User: A phenylalanine on a strand of this phage tail terminator family protein, from Eubacteriales, is ringed by side chains from a 78-residue minibinder. How do they fit together?

Target: MYSQIMDSVIGKLNVIFPDKKIVSGQIEEGEKESCLEAGISQVSEKCVNGNRYCCSIGLFVNYHPMDTEESCQDQYHVLELLMEHLEFVSMENGMSMGCVSRNGKFENGKLIFQAEYQMFFLKNKGEDVSMEDIRLK

Starting binder: SIIEKLAKKLGATIIEVQRYENSASVKLRKGGEIYYLDIIYLKERNRALVSLSPEDKPPIPEIYRIGDLLVEVRIREQ

Model: That residue is the target's F120, surrounded by the binder's Y20, S23, S25, D38, I40 and P59. Nearby, binder D38 forms a salt bridge with target R52, and binder L49 lies against target S96 and M97. All structures and binding effects here are model predictions, so experiments could show something different. Each mutant is compared with the reference, the best design so far.

User: What do the binder swaps N22H and R47K do?

Model: Predicted binding is about the same, so the starting design remains the reference. In a loop, H22 rests on target V100 as asparagine did. On strand 4, lysine preserves the positive charge and the salt bridge to target E87.

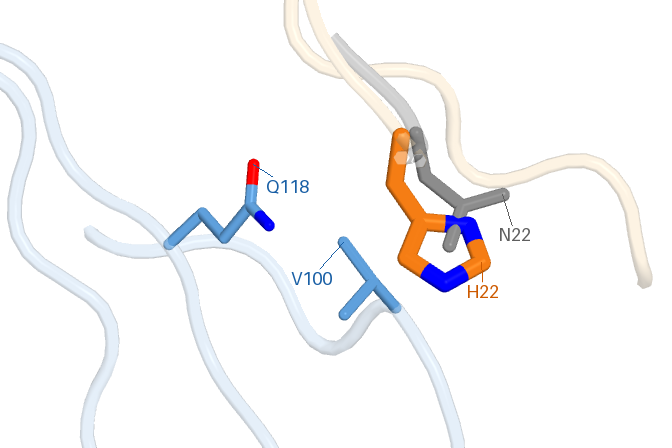
N22H near target V100 and Q118, with the old side chain gray, the new one orange and target residues blue. Dashes in these pictures mark polar contacts in a single prediction; the text goes by what most predictions agree on, which may be fewer bonds.

User: How about D38R with K57L?

Model: This mutant is predicted to bind far worse, and no reliable placement emerges. Strand 3's D38 pairs with target R52, so arginine there plausibly turns attraction into repulsion. Loop residue K57 bonds to R52 through its backbone, which leucine could in principle do too, but neither swap is tested alone.

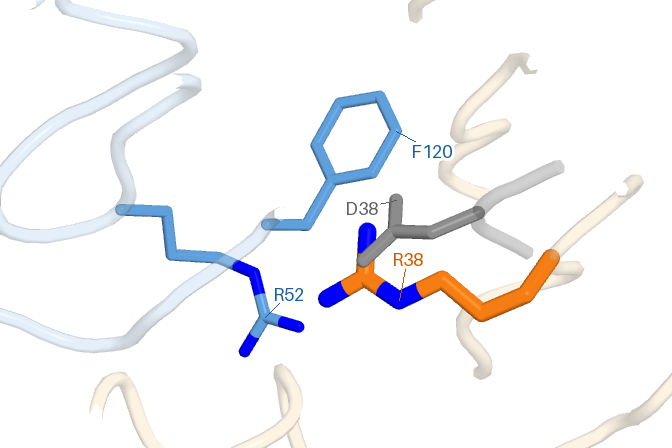
D38R overlaid on the reference pose, with target R52 and F120.

User: And Y20M with D38W?

Model: It underperforms in silico by a wide margin. On strand 1, M20 retains tyrosine's contacts with target V48, C54 and F120 but misses K46. W38 lies against target R52, F120 and F121, yet cannot form the salt bridge. Both replacements of D38 remove its negative charge, suggesting that it matters, though each has a companion swap.

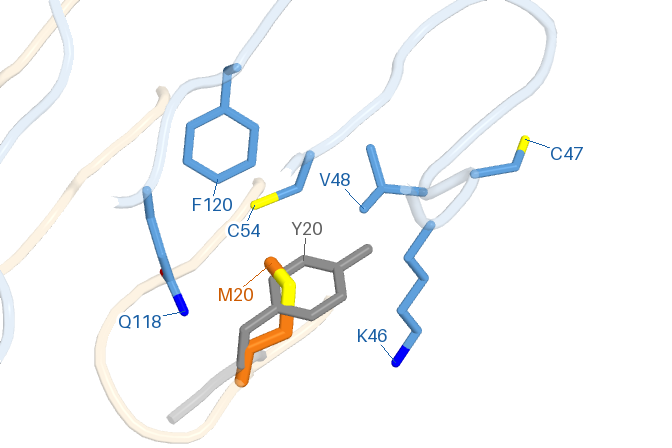
Y20M among target K46, C47, V48, C54, Q118 and F120.

User: What happens with K43M and D56V?

Model: The pair performs on a par with the reference in silico and is not kept. Where K43 only grazes the target, methionine settles along its C99, V100, S101 and R102. Position 56, in another loop, still just brushes target L122. The added contact brings no net gain.

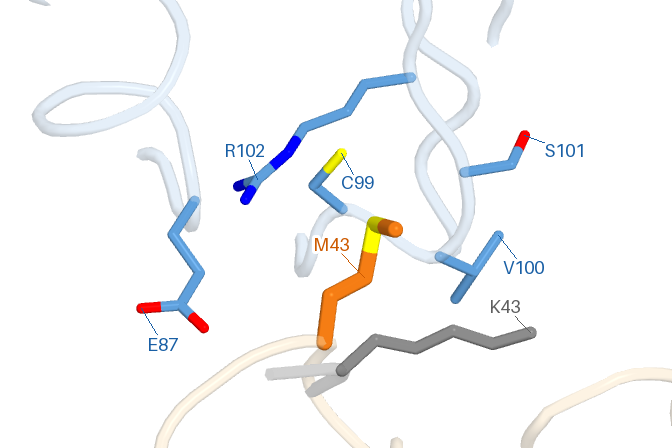
K43M beside target E87, C99, V100, S101 and R102.

User: Where do S23Q and I39L lead?

Model: To a design predicted to bind worse. On strand 2, Q23 preserves serine's hydrogen bond to target Q118 and reaches C54, but binder Y20 loses target V48, C54 and F120. The longer glutamine may crowd the ring out. Position 39 stays at the fringe of F120.

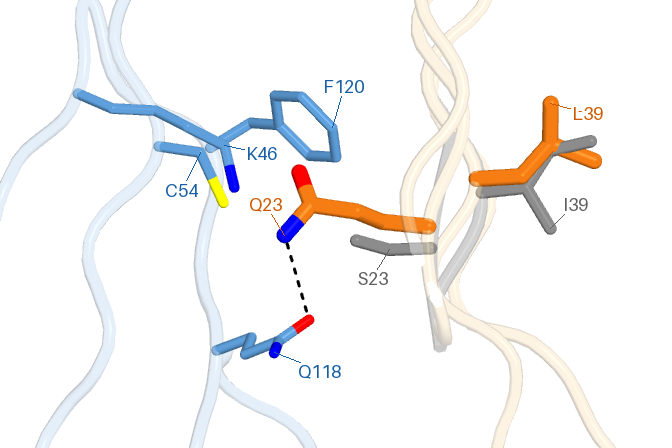
S23Q and I39L with target K46, C54, Q118 and F120.

User: Suppose both Y20F and Y36F go in?

Model: Computed binding is essentially unchanged, and the reference stays. F20 covers target K46, V48, C54 and F120 as tyrosine does. On strand 3, F36 gives up the hydrogen bond to target N49 but still lies against it and R52. Both hydroxyls appear dispensable when the rings remain.

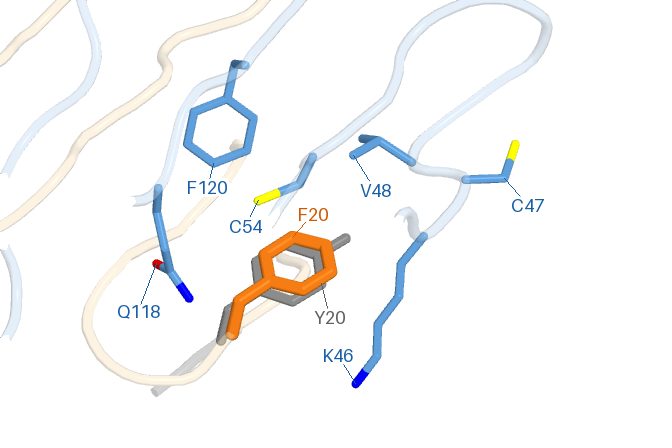
Y20F among target K46, C47, V48, C54, Q118 and F120.

User: What about L49K and K57Y?

Model: The mutant is predicted to bind much worse, with no trustworthy bound arrangement. Binder L49, on strand 4, normally covers target S96 and M97. Burying lysine's charge against that uncharged stretch could be costly, although the bulky tyrosine in the loop by target R52 may contribute.

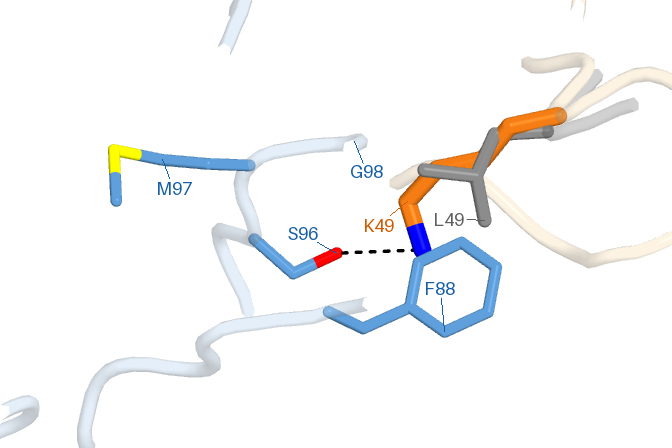
L49K with target F88, S96, M97 and G98.

User: How do Q18D and P59G fare?

Model: They underperform in silico. On strand 1, the shorter D18 still touches target V48 but loses glutamine's hydrogen bond to its backbone. G59 gives up proline's contacts with target F120 and F121, and the binder's K57 and I60 lose their holds on target R52 and G94. Glycine may leave this loop too flexible.

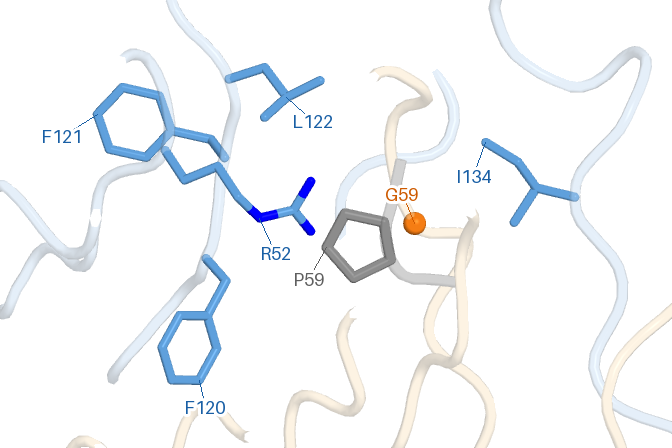
P59G near target R52, F120, F121, L122 and I134.

User: And K43A together with L52V?

Model: This mutant is predicted to bind better and becomes the reference. Unlike the loosely placed lysine, A43 makes a backbone-to-backbone hydrogen bond with target C99 and nestles against C99, V100 and R102. Losing the charge near R102 may help, but the mutant with uncharged M43 only tied, so small size may also let the loop approach. Binder position 52, on strand 4, has no lasting target contact either way, though an indirect contribution is possible.

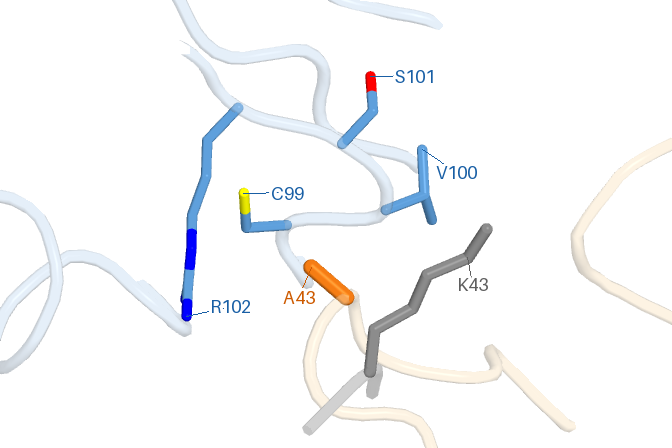
K43A beside target C99, V100, S101 and R102.

User: On that background, what do E21P and I60Q do?

Model: They leave predicted binding about level and are not carried forward. Loop position 21 stays clear of the target. Q60 only skims target G94, where isoleucine sat snugly, so that edge contact seems to contribute little.

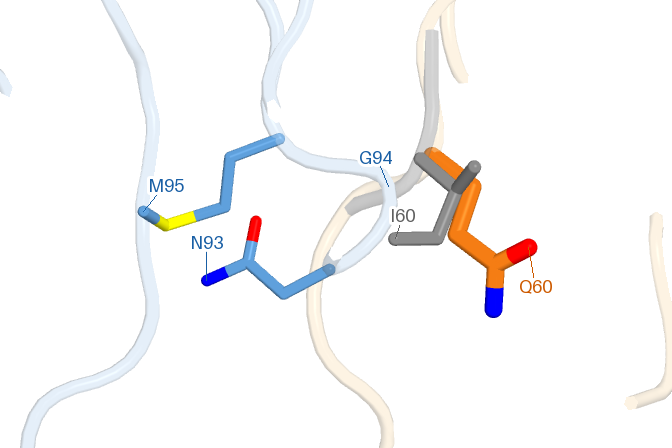
I60Q near target N93, G94 and M95.

User: What of P59I with P61T?

Model: Together they are predicted to bind worse. I59 adds target R52 and L122 to proline's contacts, while T61 adds M95 and a backbone hydrogen bond with G94. However, binder K57 loses its bond to target R52, and binder P58 leaves L122. The prolines may hold a loop shape worth more than the new contacts.

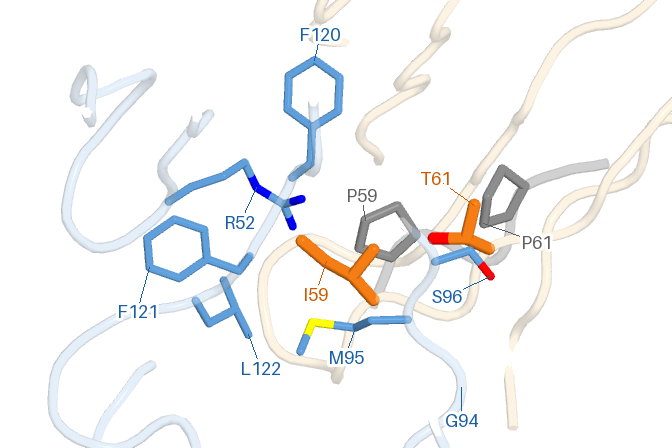
P59I and P61T with target R52, G94, M95, S96, F120, F121 and L122.

User: How does L49D with P58W compare?

Model: It underperforms heavily in silico and has no dependable docked position. Aspartate puts a charge where leucine covered target S96 and M97, and tryptophan replaces the compact proline against target L122. With either charge at binder position 49 accompanying a large drop, a nonpolar side chain probably suits it, though the partner swaps cloud that inference.

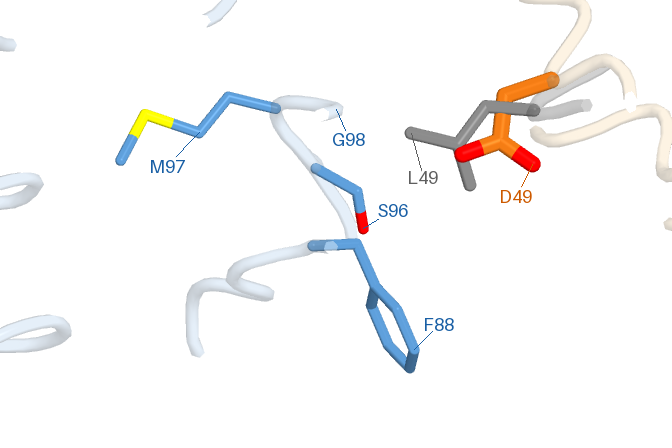
L49D overlaid on the reference pose, with target F88, S96, M97 and G98.

User: What comes of A24S and Y41F?

Model: No appreciable change in predicted binding, so the reference holds. Position 24, on strand 2, still hardly reaches target F120, and position 41, on strand 3, remains marginal to target C99 and V100. Adding or removing a hydroxyl seems tolerated at these spots.

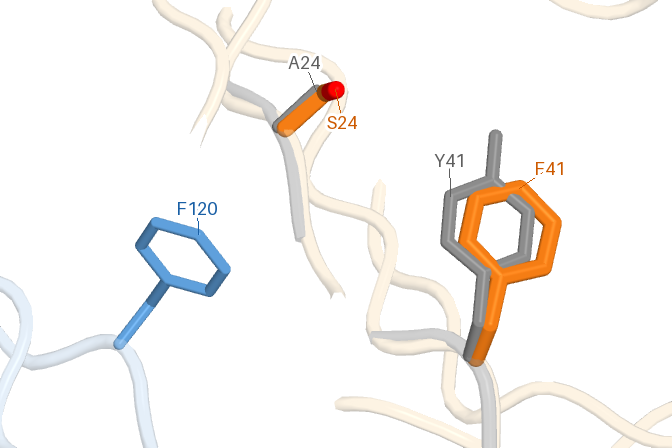
Y41F and A24S, shown with target F120.

User: And A24M with D56I?

Model: That combination is predicted to bind far worse. M24 only grazes target F120, and I56 drifts off target L122. The whole binder shifts: its Y36 loses the hydrogen bond to target N49, its A43 leaves V100, and its L49 leaves M97. Since mutants with S24 or V56 tied, methionine's bulk may disturb the fold, but the swapped residues' own contacts don't explain the drop.

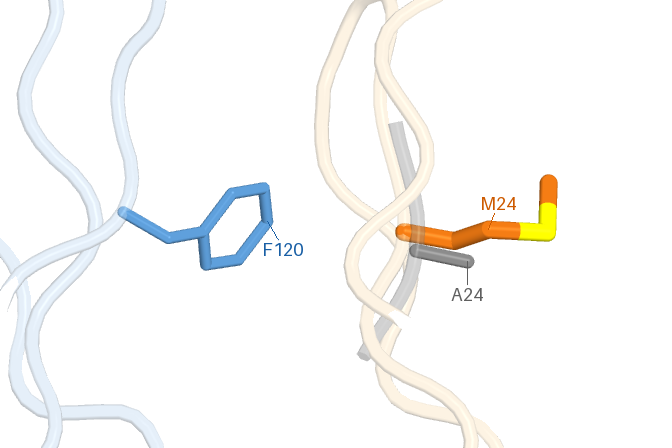
A24M near target F120.

User: What do L42R and A43V give?

Model: A mutant that underperforms sharply in silico. Leucine lay against target E87 and G98, whereas R42 moves to C99 and V100, bringing its positive charge near target R102. V43 loses alanine's contacts, including the backbone bond to C99. Repulsion and a branched side chain could each push this loop out of place.

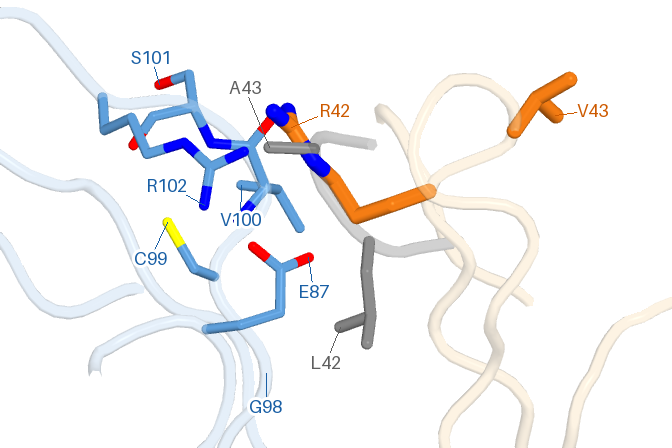
L42R and A43V with target E87, G98, C99, V100, S101 and R102.

User: How about E44D and S53G?

Model: This mutant outperforms the reference in silico and takes its place. Loop residue D44 is shorter than glutamate but still sits near the like-charged target E87. G53, on strand 4, drops serine's hydrogen bond to target R52. Binder K57 also loses its bond to R52, while binder L42 and R47 lose their contact and salt bridge with E87. These contacts don't explain the gain, and neither swap can be credited alone.

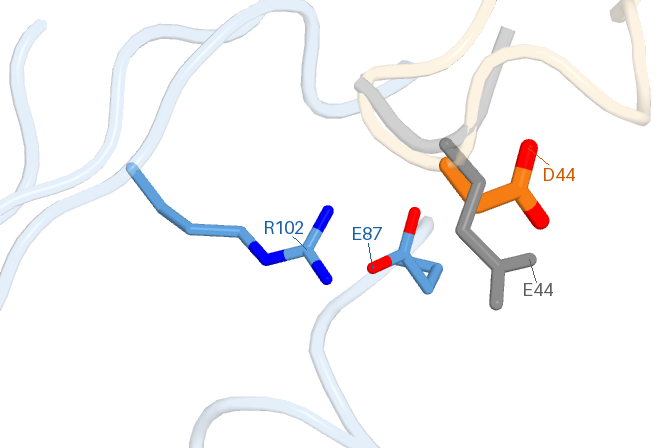
E44D near target E87 and R102.

User: From there, what about R47K and E55G?

Model: The result is predicted to bind far worse. K47 restores the salt bridge to target E87, but G55 loses the loop's backbone hydrogen bond to target R52, and binder L49 slips off M97. Because R47K was tolerated earlier, on a different background, E55G is the likelier cause. Another glycine so near G53 may loosen the loop.

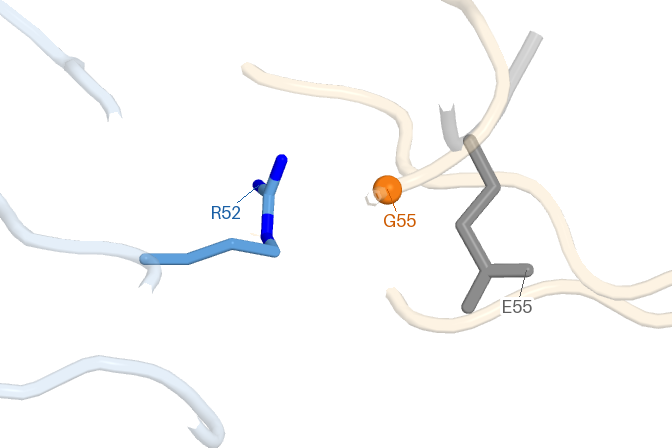
E55G beside target R52.

User: And S25Y with L42Y?

Model: It underperforms greatly in silico, with no convincing bound structure. Strand 2's small S25 fits against target V48 and F120, and L42 rests on target G98. A tyrosine may be too large for either space, and the pair cannot tell us which.

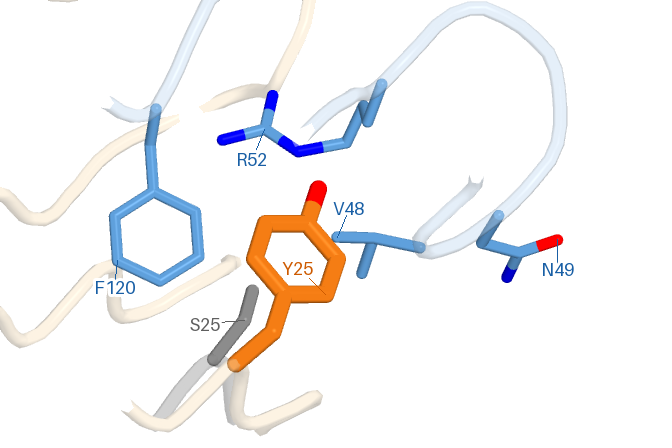
S25Y overlaid on the reference pose, with target V48, N49, R52 and F120.

User: Which design comes out best overall?

Model: The one carrying K43A, E44D, L52V and S53G. It is predicted to bind far better than the starting design, with a confidently modelled interface.

Final binder: SIIEKLAKKLGATIIEVQRYENSASVKLRKGGEIYYLDIIYLADRNRALVSVGPEDKPPIPEIYRIGDLLVEVRIREQ

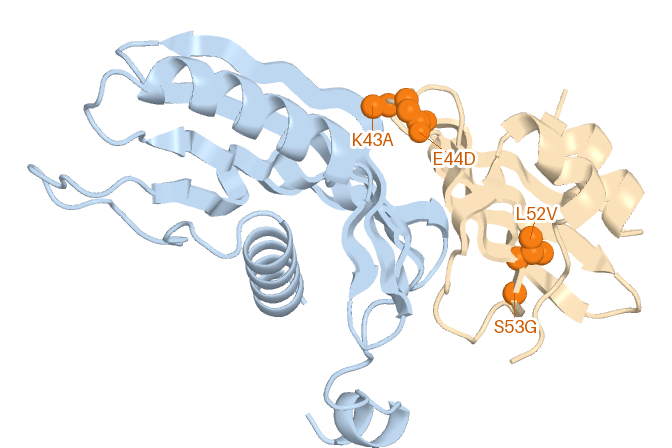
The final complex, with the target pale blue, the binder pale orange and side chains that differ from the start as orange spheres.

User: So what does this target want from a binder?

Model: The predictions favor a close fit around target F120, with an aromatic ring at binder position 20, small residues at 23 and 25, I40 alongside, and proline at 59 in a proline-rich loop. At target R52, they favor an acidic side chain at binder 38, a ring at 36 and a backbone hydrogen bond from E55. Along target S96 to R102, they favor leucines at binder 42 and 49, and alanine at 43, whose backbone pairs with target C99. The salt bridge to target E87 appears optional.

Since the swaps come in pairs, these preferences are inferences. The predictions argue against charge at binder 49, positive charge facing target R52 or R102, and bulky side chains at binder 23 to 25. Glycine is accepted at binder 53, but is best avoided at 55 and 59, where the loop holds on to the target.